Scientist: The binder covers a largely helical face of an SRPBCC domain-containing protein from the Bacteroidota/Chlorobiota group, along with nearby loops and strands.

The target is: MKKSDPPIVIKTSFDIGTATLWKALTHLPEMKNWYFEMLEAFEARKGFKTSFKVNSEDRTFTHIWEVTEVVPGEKITYSWHFEEYPGSSTSTFEISGTDHQSELVLTVWVQEDFPPGIPEFKRESCIGGWEYFLHGNLKNYLSA

The starting minibinder, 69 residues long, is: SDPRLRKQLDYLEERLDEAERRFRDAERRARGGNDKDRERYAREAEKFEAQAAFYRMMRQQLIRRLARQ

Predicted structure:
């Protein structure tokens, strides 16, 4: 992924209200169900930092997040980089809707280029990952 | 069993199967045609292989989670 690439934009909608969606996106016990089970800490508060590891057979990815913007119940942004590799991005989650229907828009901006030789950092890998989390896991979590 | 984890694994395996299928199709198309078609489909194959790499990594995490009960 490169800084010159257009943003990744993923939209999805839910038959639950905005408050329920906000809780699913920001409360650690819920995030561990649909997102990353190995998350150790999270708070929807500007300046909050967290780190967790995801291992593949060949590589370790130490995810490092910092919450950079919070509009409670509506918007959260965090920066994202990896200890083992150069590159960075921001991920912004925006919520709209009612008390019984909601829409989520995820926007990802690359801030510094990722290494071109790492498959997990390719744009299609990143898009596929977000579709898996948002169109798959999160929908199933909120439908149960 | 944990039906939520099972649904996550089923969905992931569906996504992985699709990525692998698209990879194989792009590889076949890269073998034929002129130099520009070969180059285009080789780039497509690389993209689907990268997508499959992500799904294999997450599949490994889900299998470990299911084994912990």
């Amino acid at each position: 992924m490169k800084k010159s690439d257009p943003p990744i934009v993923i939209k999805t909608s839910f038959d639950i209200g905005t408050a329920t969606l906000w809780k699913a996106l920001t409360h650690l016990p819920e995030m561990k169900n649909w997102y990353f089970e190995m998350l150790e800490a999270f708070e929807a508060r500007k300046g909050f930092k967290t780190s967790f590891k995801v291992n593949s057979e060949d590589r370790t990815f130490t995810h490092i997040w910092e919450v950079t913007e919070v509009v409670p119940g509506e918007k959260i942004t965090y920066s994202w980089h990896f200890e083992e590799y150069p590159g960075s991005s921001t991920s912004t989650f925006e919520i709209s809707g009612t008390d019984h229907q909601s829409e989520l828009v995820l926007t990802v901006w690359v801030q510094e280029d990722f290494p071109p030789g790492i498959p997990e950092f390719k744009r299609e890998s990143c898009i596929g990952g977000w579709e898996y989390f948002l169109h798959g896991n999160l929908k199933n979590y909120l439908s149960a | 069993s944990d039906p939520r984890l099972r649904k996550q694994l089923d969905y992931l395996e569906e996504r992985l199967d699709e990525a692998e299928r698209r990879f194989r199709d792009a590889e076949r198309r890269a073998r034929g045609g002129n130099d520009k078609d070969r180059e285009r489909y080789a780039r497509e194959a690389e993209k689907f292989e990268a997508q499959a790499a992500f799904y294999r990594m997450m599949r490994q995490q889900l299998i470990r989670r299911l084994a912990r009960q």

Colleague: Two binder helices meet that face. Every structure here is computed, and every change in binding reflects a model's assessment of the interface, not a measurement.

Scientist: Would you expect L to Y at binder position 12, with R to E at position 15, to help engagement?

Colleague: No, they should hinder it greatly, and the model cannot place this design reliably. In the parent sequence, L12 rests against target Y132 and R15 forms a salt bridge with target E131. Tyrosine may crowd the first site and glutamate may be repelled at the second, but the effects aren't separable here.

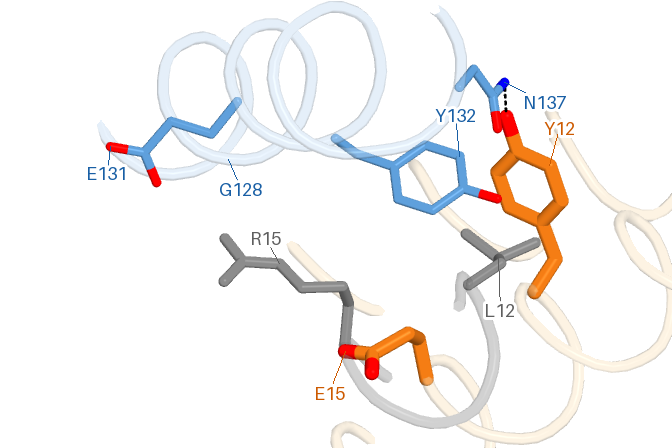
L to Y at position 12 and R to E at position 15 near target E131 and Y132, with old side chains gray, new ones orange and target residues blue. Dashes in these pictures mark polar contacts in a single prediction; the text counts only contacts that most of the models share.

Scientist: Is E to D at position 46, with R to M at position 65, an upgrade?

Colleague: No, it's a predicted sideways move. The shorter D46 loses the salt bridge to target K122, while M65 lies against target E37 as arginine did. Binder F54 also picks up target S125. That salt bridge looks dispensable.

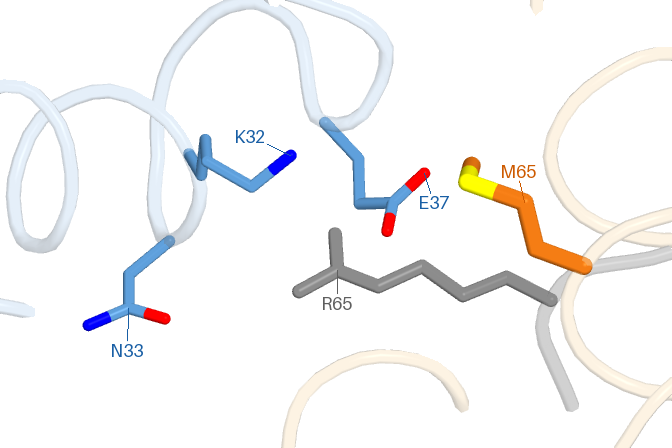
R to M at position 65, with target K32, N33 and E37.

Scientist: Does L to T at position 62 improve binding over the parent sequence?

Colleague: No, predicted binding declines sharply, with no dependable bound arrangement. L62 only grazes target Y132, so its contacts don't explain this. Perhaps a hydrophobic side chain here supports the binder's own packing, which the smaller, polar threonine does poorly.

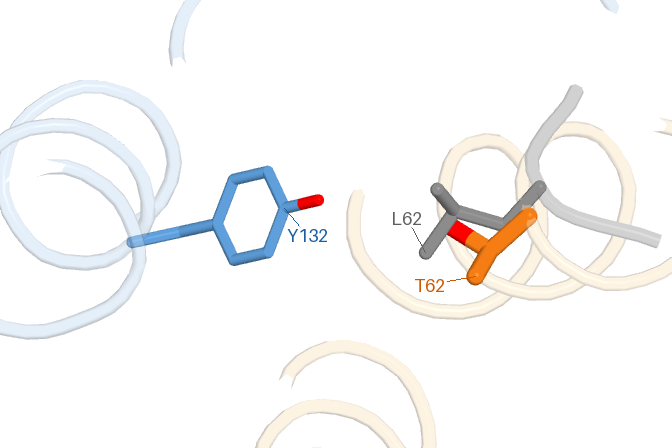
L to T at position 62, beside target Y132.

Scientist: Should Y to I at position 11, with F to W at position 54, help engagement?

Colleague: Yes, they should help greatly, and this design becomes the parent sequence. I11 keeps tyrosine's contacts with target Y132 and G136 and adds N140. W54 keeps target G129, Y132 and F133 and adds S125. Glycine leaves room on a helix surface, which the larger ring plausibly fills, though neither substitution can be credited alone.

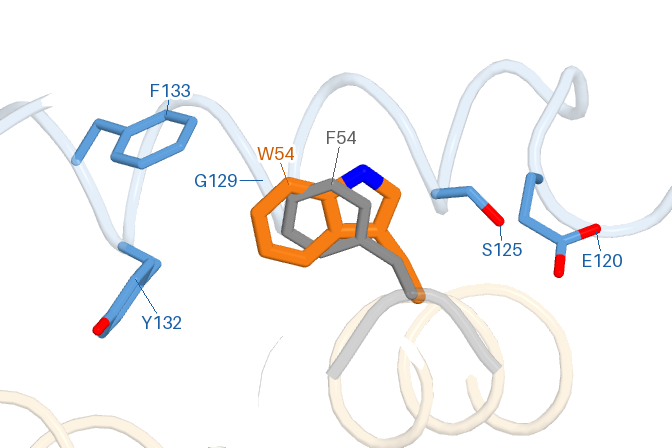
F to W at position 54, with target E120, S125, G129, Y132 and F133.

Scientist: Is K to E at position 47 an upgrade?

Colleague: No, the model calls it a sideways move. Both side chains lie against target E124, although glutamate brings like charges together. Water may screen the repulsion.

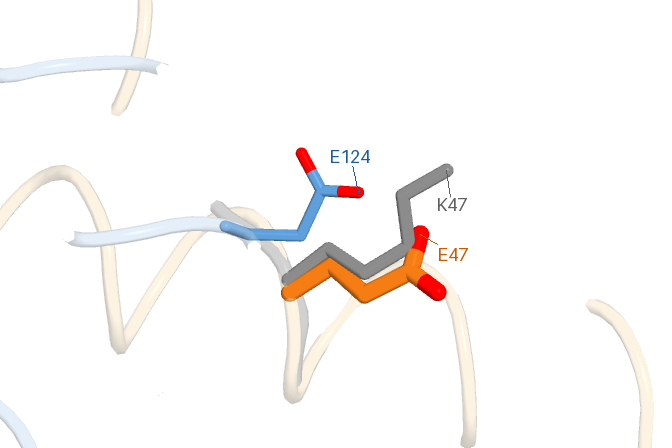
K to E at position 47, beside target E124.

Scientist: Does binding improve with L to V at position 12 and R to Q at position 65?

Colleague: No, it is predicted to fall steeply, and the binder's placement becomes uncertain. Valine has less reach than the leucine touching target Y132, and glutamine cannot keep the salt bridge R65 makes with target E37 in this parent sequence. Since methionine was tolerated at 65, I suspect position 12 more.

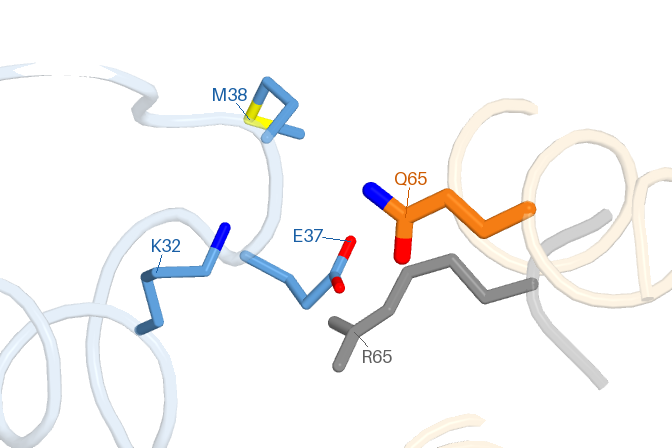
R to Q at position 65, with target K32, E37 and M38.

Scientist: Would you expect L to Y at position 12, with M to K at position 57, to help?

Colleague: No, they should badly hinder engagement, and no convincing complex emerges. L12 sits against target Y132, and M57 against target S56, F61 and E120. Tyrosine may be too bulky, or lysine's charge may be unwelcome beside the F61 ring. Either could be responsible.

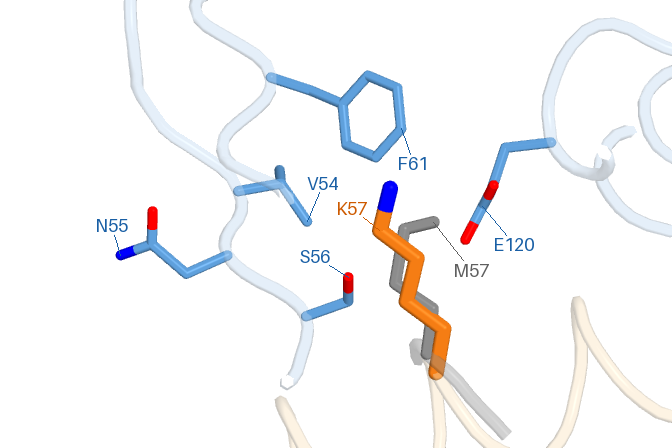
M to K at position 57, laid onto the earlier design's pose, with target V54, N55, S56, F61 and E120.

Scientist: Is R to D at position 15 an upgrade?

Colleague: No, it's a major predicted downgrade, without a trustworthy docked position. R15 lies along target E131 and Y132. Aspartate gives up that reach and would put negative charge near E131. With the earlier glutamate design, this suggests acids suit the site poorly.

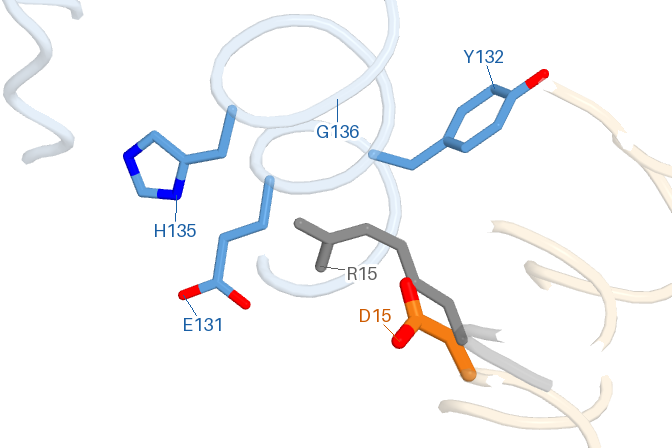
R to D at position 15, with target E131, Y132, H135 and G136.

Scientist: Does L to V at position 12, by itself, improve binding?

Colleague: No, modelled binding declines greatly. V12 still touches target Y132, but binder I11 loses target N140, binder R15 loses target E131, and binder R64 loses its hydrogen bond to the target N55 backbone. Leucine's shape may seat the whole helix. This substitution could alone account for the earlier drop when paired with Q65.

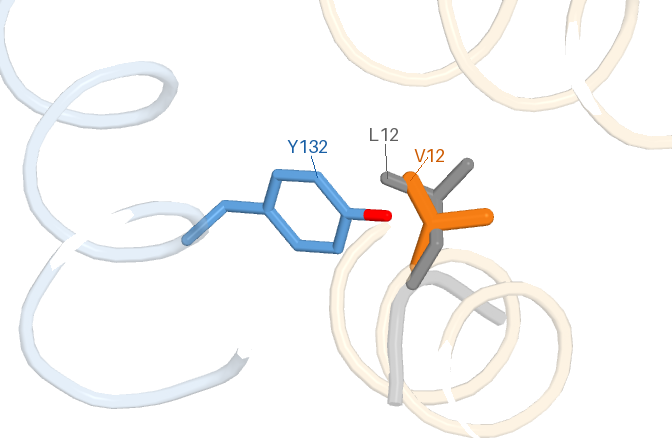
L to V at position 12, beside target Y132.

Scientist: Should Q to N at position 8 help engagement?

Colleague: Yes, it should help, and it is carried forward. Like glutamine, N8 hydrogen bonds to the target N33 backbone, makes a backbone-mediated hydrogen bond with target Y132, and touches target N137. Binder R4 shifts its hydrogen bond from target N33 to N140, while binder R64 loses its bond to target N55. The shorter amide may fit more snugly, but the contacts don't settle why.

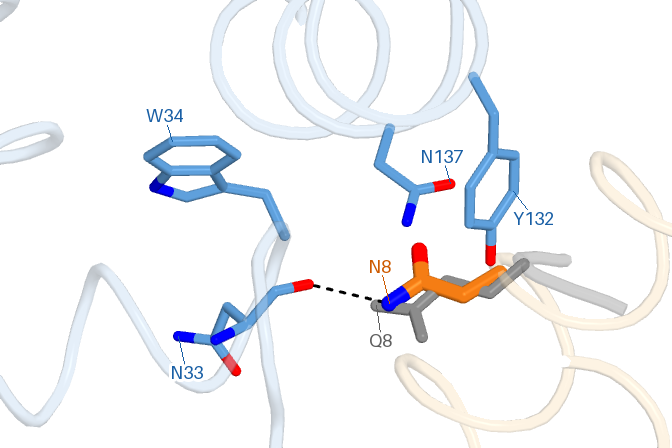
Q to N at position 8, with target N33, W34, Y132 and N137.

Scientist: Is L to I at position 62, with R to S at position 65, an upgrade?

Colleague: Yes, it's a predicted upgrade, and both join the parent sequence. I62 stays hydrophobic, unlike threonine, and brushes target E37 as well as Y132. S65 replaces the salt bridge to E37 with a hydrogen bond. Binder A50 gains packing against target E124 and S125, and binder Q60 against target S56, while binder Q51 leaves E124. The helix may settle better, through either substitution or both.

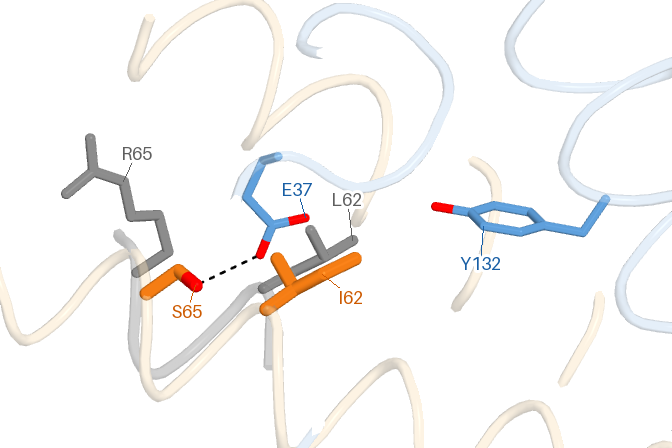
R to S at position 65 and L to I at position 62, with target E37 and Y132.

Scientist: Does binding improve with I to P at position 11 and M to Q at position 58?

Colleague: No, the prediction is a steep decline. Where I11 covered target Y132, G136 and N140, proline only skims N140, and it tends to distort helices. M58 touched target F36, whereas Q58 sets a polar amide against target Y132 and F133. Binder R4 and K7 also lose target N140. Both substitutions could contribute.

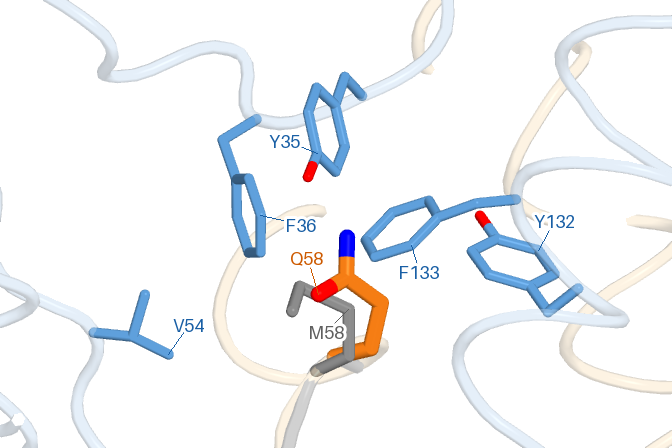
M to Q at position 58, with target Y35, F36, V54, Y132 and F133.

Scientist: Would you expect R to Y at position 15, with Q to K at position 51, to help?

Colleague: No, predicted engagement seems unaffected. Y15 keeps target Y132, adds E131 and G136, and hydrogen bonds to the G136 backbone. K51 keeps target G128 and forms a salt bridge with E131. The extra contacts bring no net gain, though position 15 apparently needn't be positive.

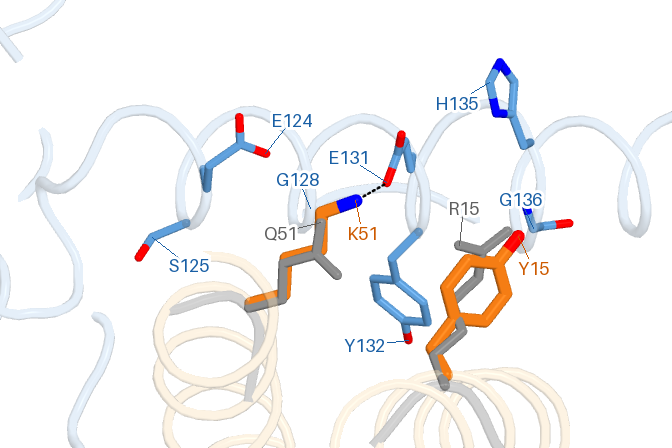
R to Y at position 15 and Q to K at position 51, with target G128, E131, Y132 and G136.

Scientist: Is K to A at position 7, with Q to K at position 51, an upgrade?

Colleague: No, it's a sideways move in the model. Alanine gives up lysine's contact with target N140, while K51 again keeps target G128 and pairs with E131. The effects may be small or may cancel.

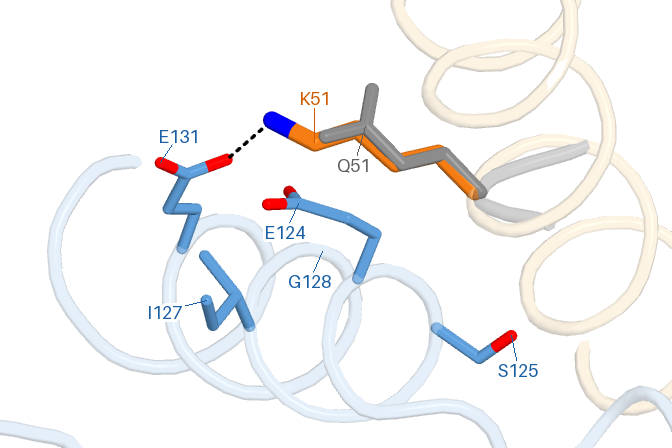
Q to K at position 51, with target E124, G128 and E131.

Scientist: Does K to A at position 7, with E to D at position 46, improve binding?

Colleague: No, predicted binding is on a par. A7 retains only a faint touch on target N140, and neither acid at 46 holds a consistent target contact now. Both positions seem peripheral.

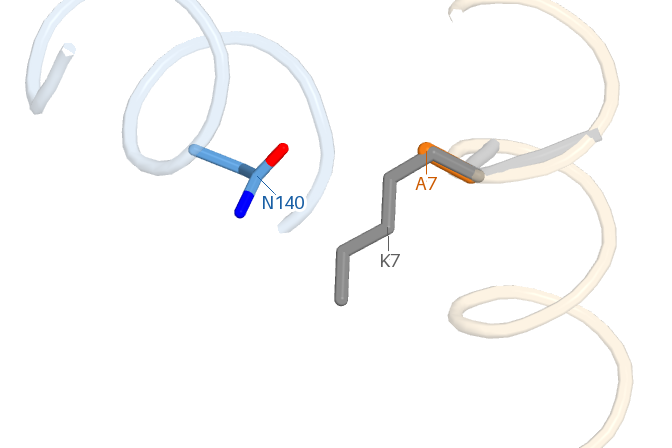
K to A at position 7, beside target N140.

Scientist: Should Y to D at position 55, with Q to R at position 60, help engagement?

Colleague: No, they should hinder it. Y55 lies over target G128 and hydrogen bonds to its backbone, while the short D55 makes no lasting contact. R60 keeps target S56 but loses glutamine's packing and hydrogen bond to the target E57 backbone. Either loss could matter.

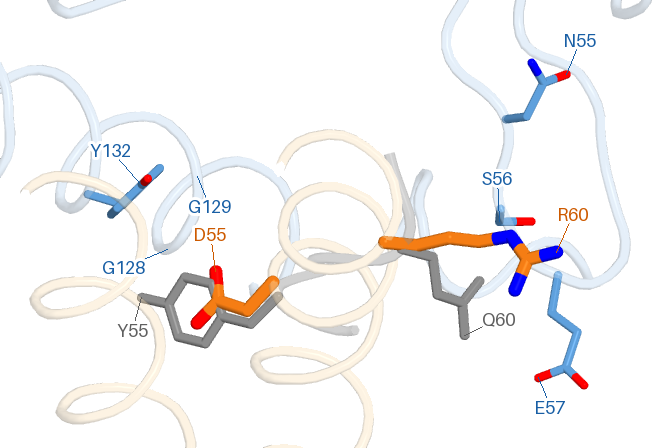
Q to R at position 60 and Y to D at position 55, with target S56, E57 and G128.

Scientist: Which design comes out best overall?

Colleague: The one carrying N8, I11, W54, I62 and S65. It is predicted to bind far better than the start, with a confidently modelled interface.

Its sequence is: SDPRLRKNLDILEERLDEAERRFRDAERRARGGNDKDRERYAREAEKFEAQAAWYRMMRQQIIRSLARQ

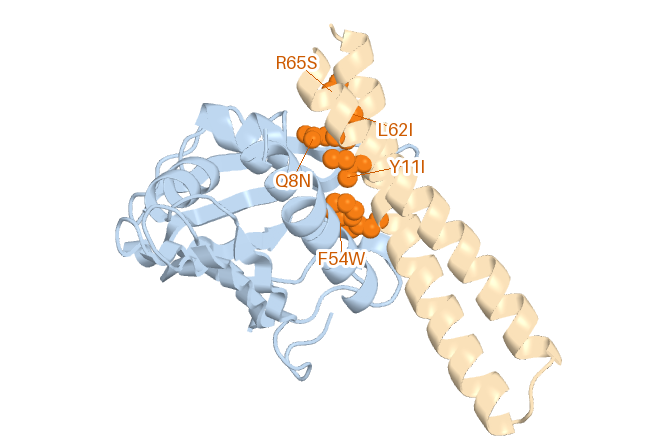
The final complex, with the target pale blue, the binder pale orange and side chains that differ from the start as orange spheres.

Scientist: So what does this target want from a binder?

Colleague: The predictions favor hydrophobic packing around target Y132, with leucine at binder position 12 and, supported as a pair, isoleucine at 11 and tryptophan at 54. They favor a short amide at 8 and hydrophobic isoleucine at 62, together with serine at 65 bonding to target E37. Binder M57, M58, Y55 and Q60 look worth keeping, although each was changed only alongside another substitution. Position 15 accepts arginine or tyrosine, while 7, 46, 47 and 51 seem forgiving, and salt bridges bring no evident gain.

The predictions argue against valine at 12, aspartate at 15 and threonine at 62. With less certainty, since they came in pairs, they also disfavor tyrosine at 12, glutamate at 15 and proline at 11.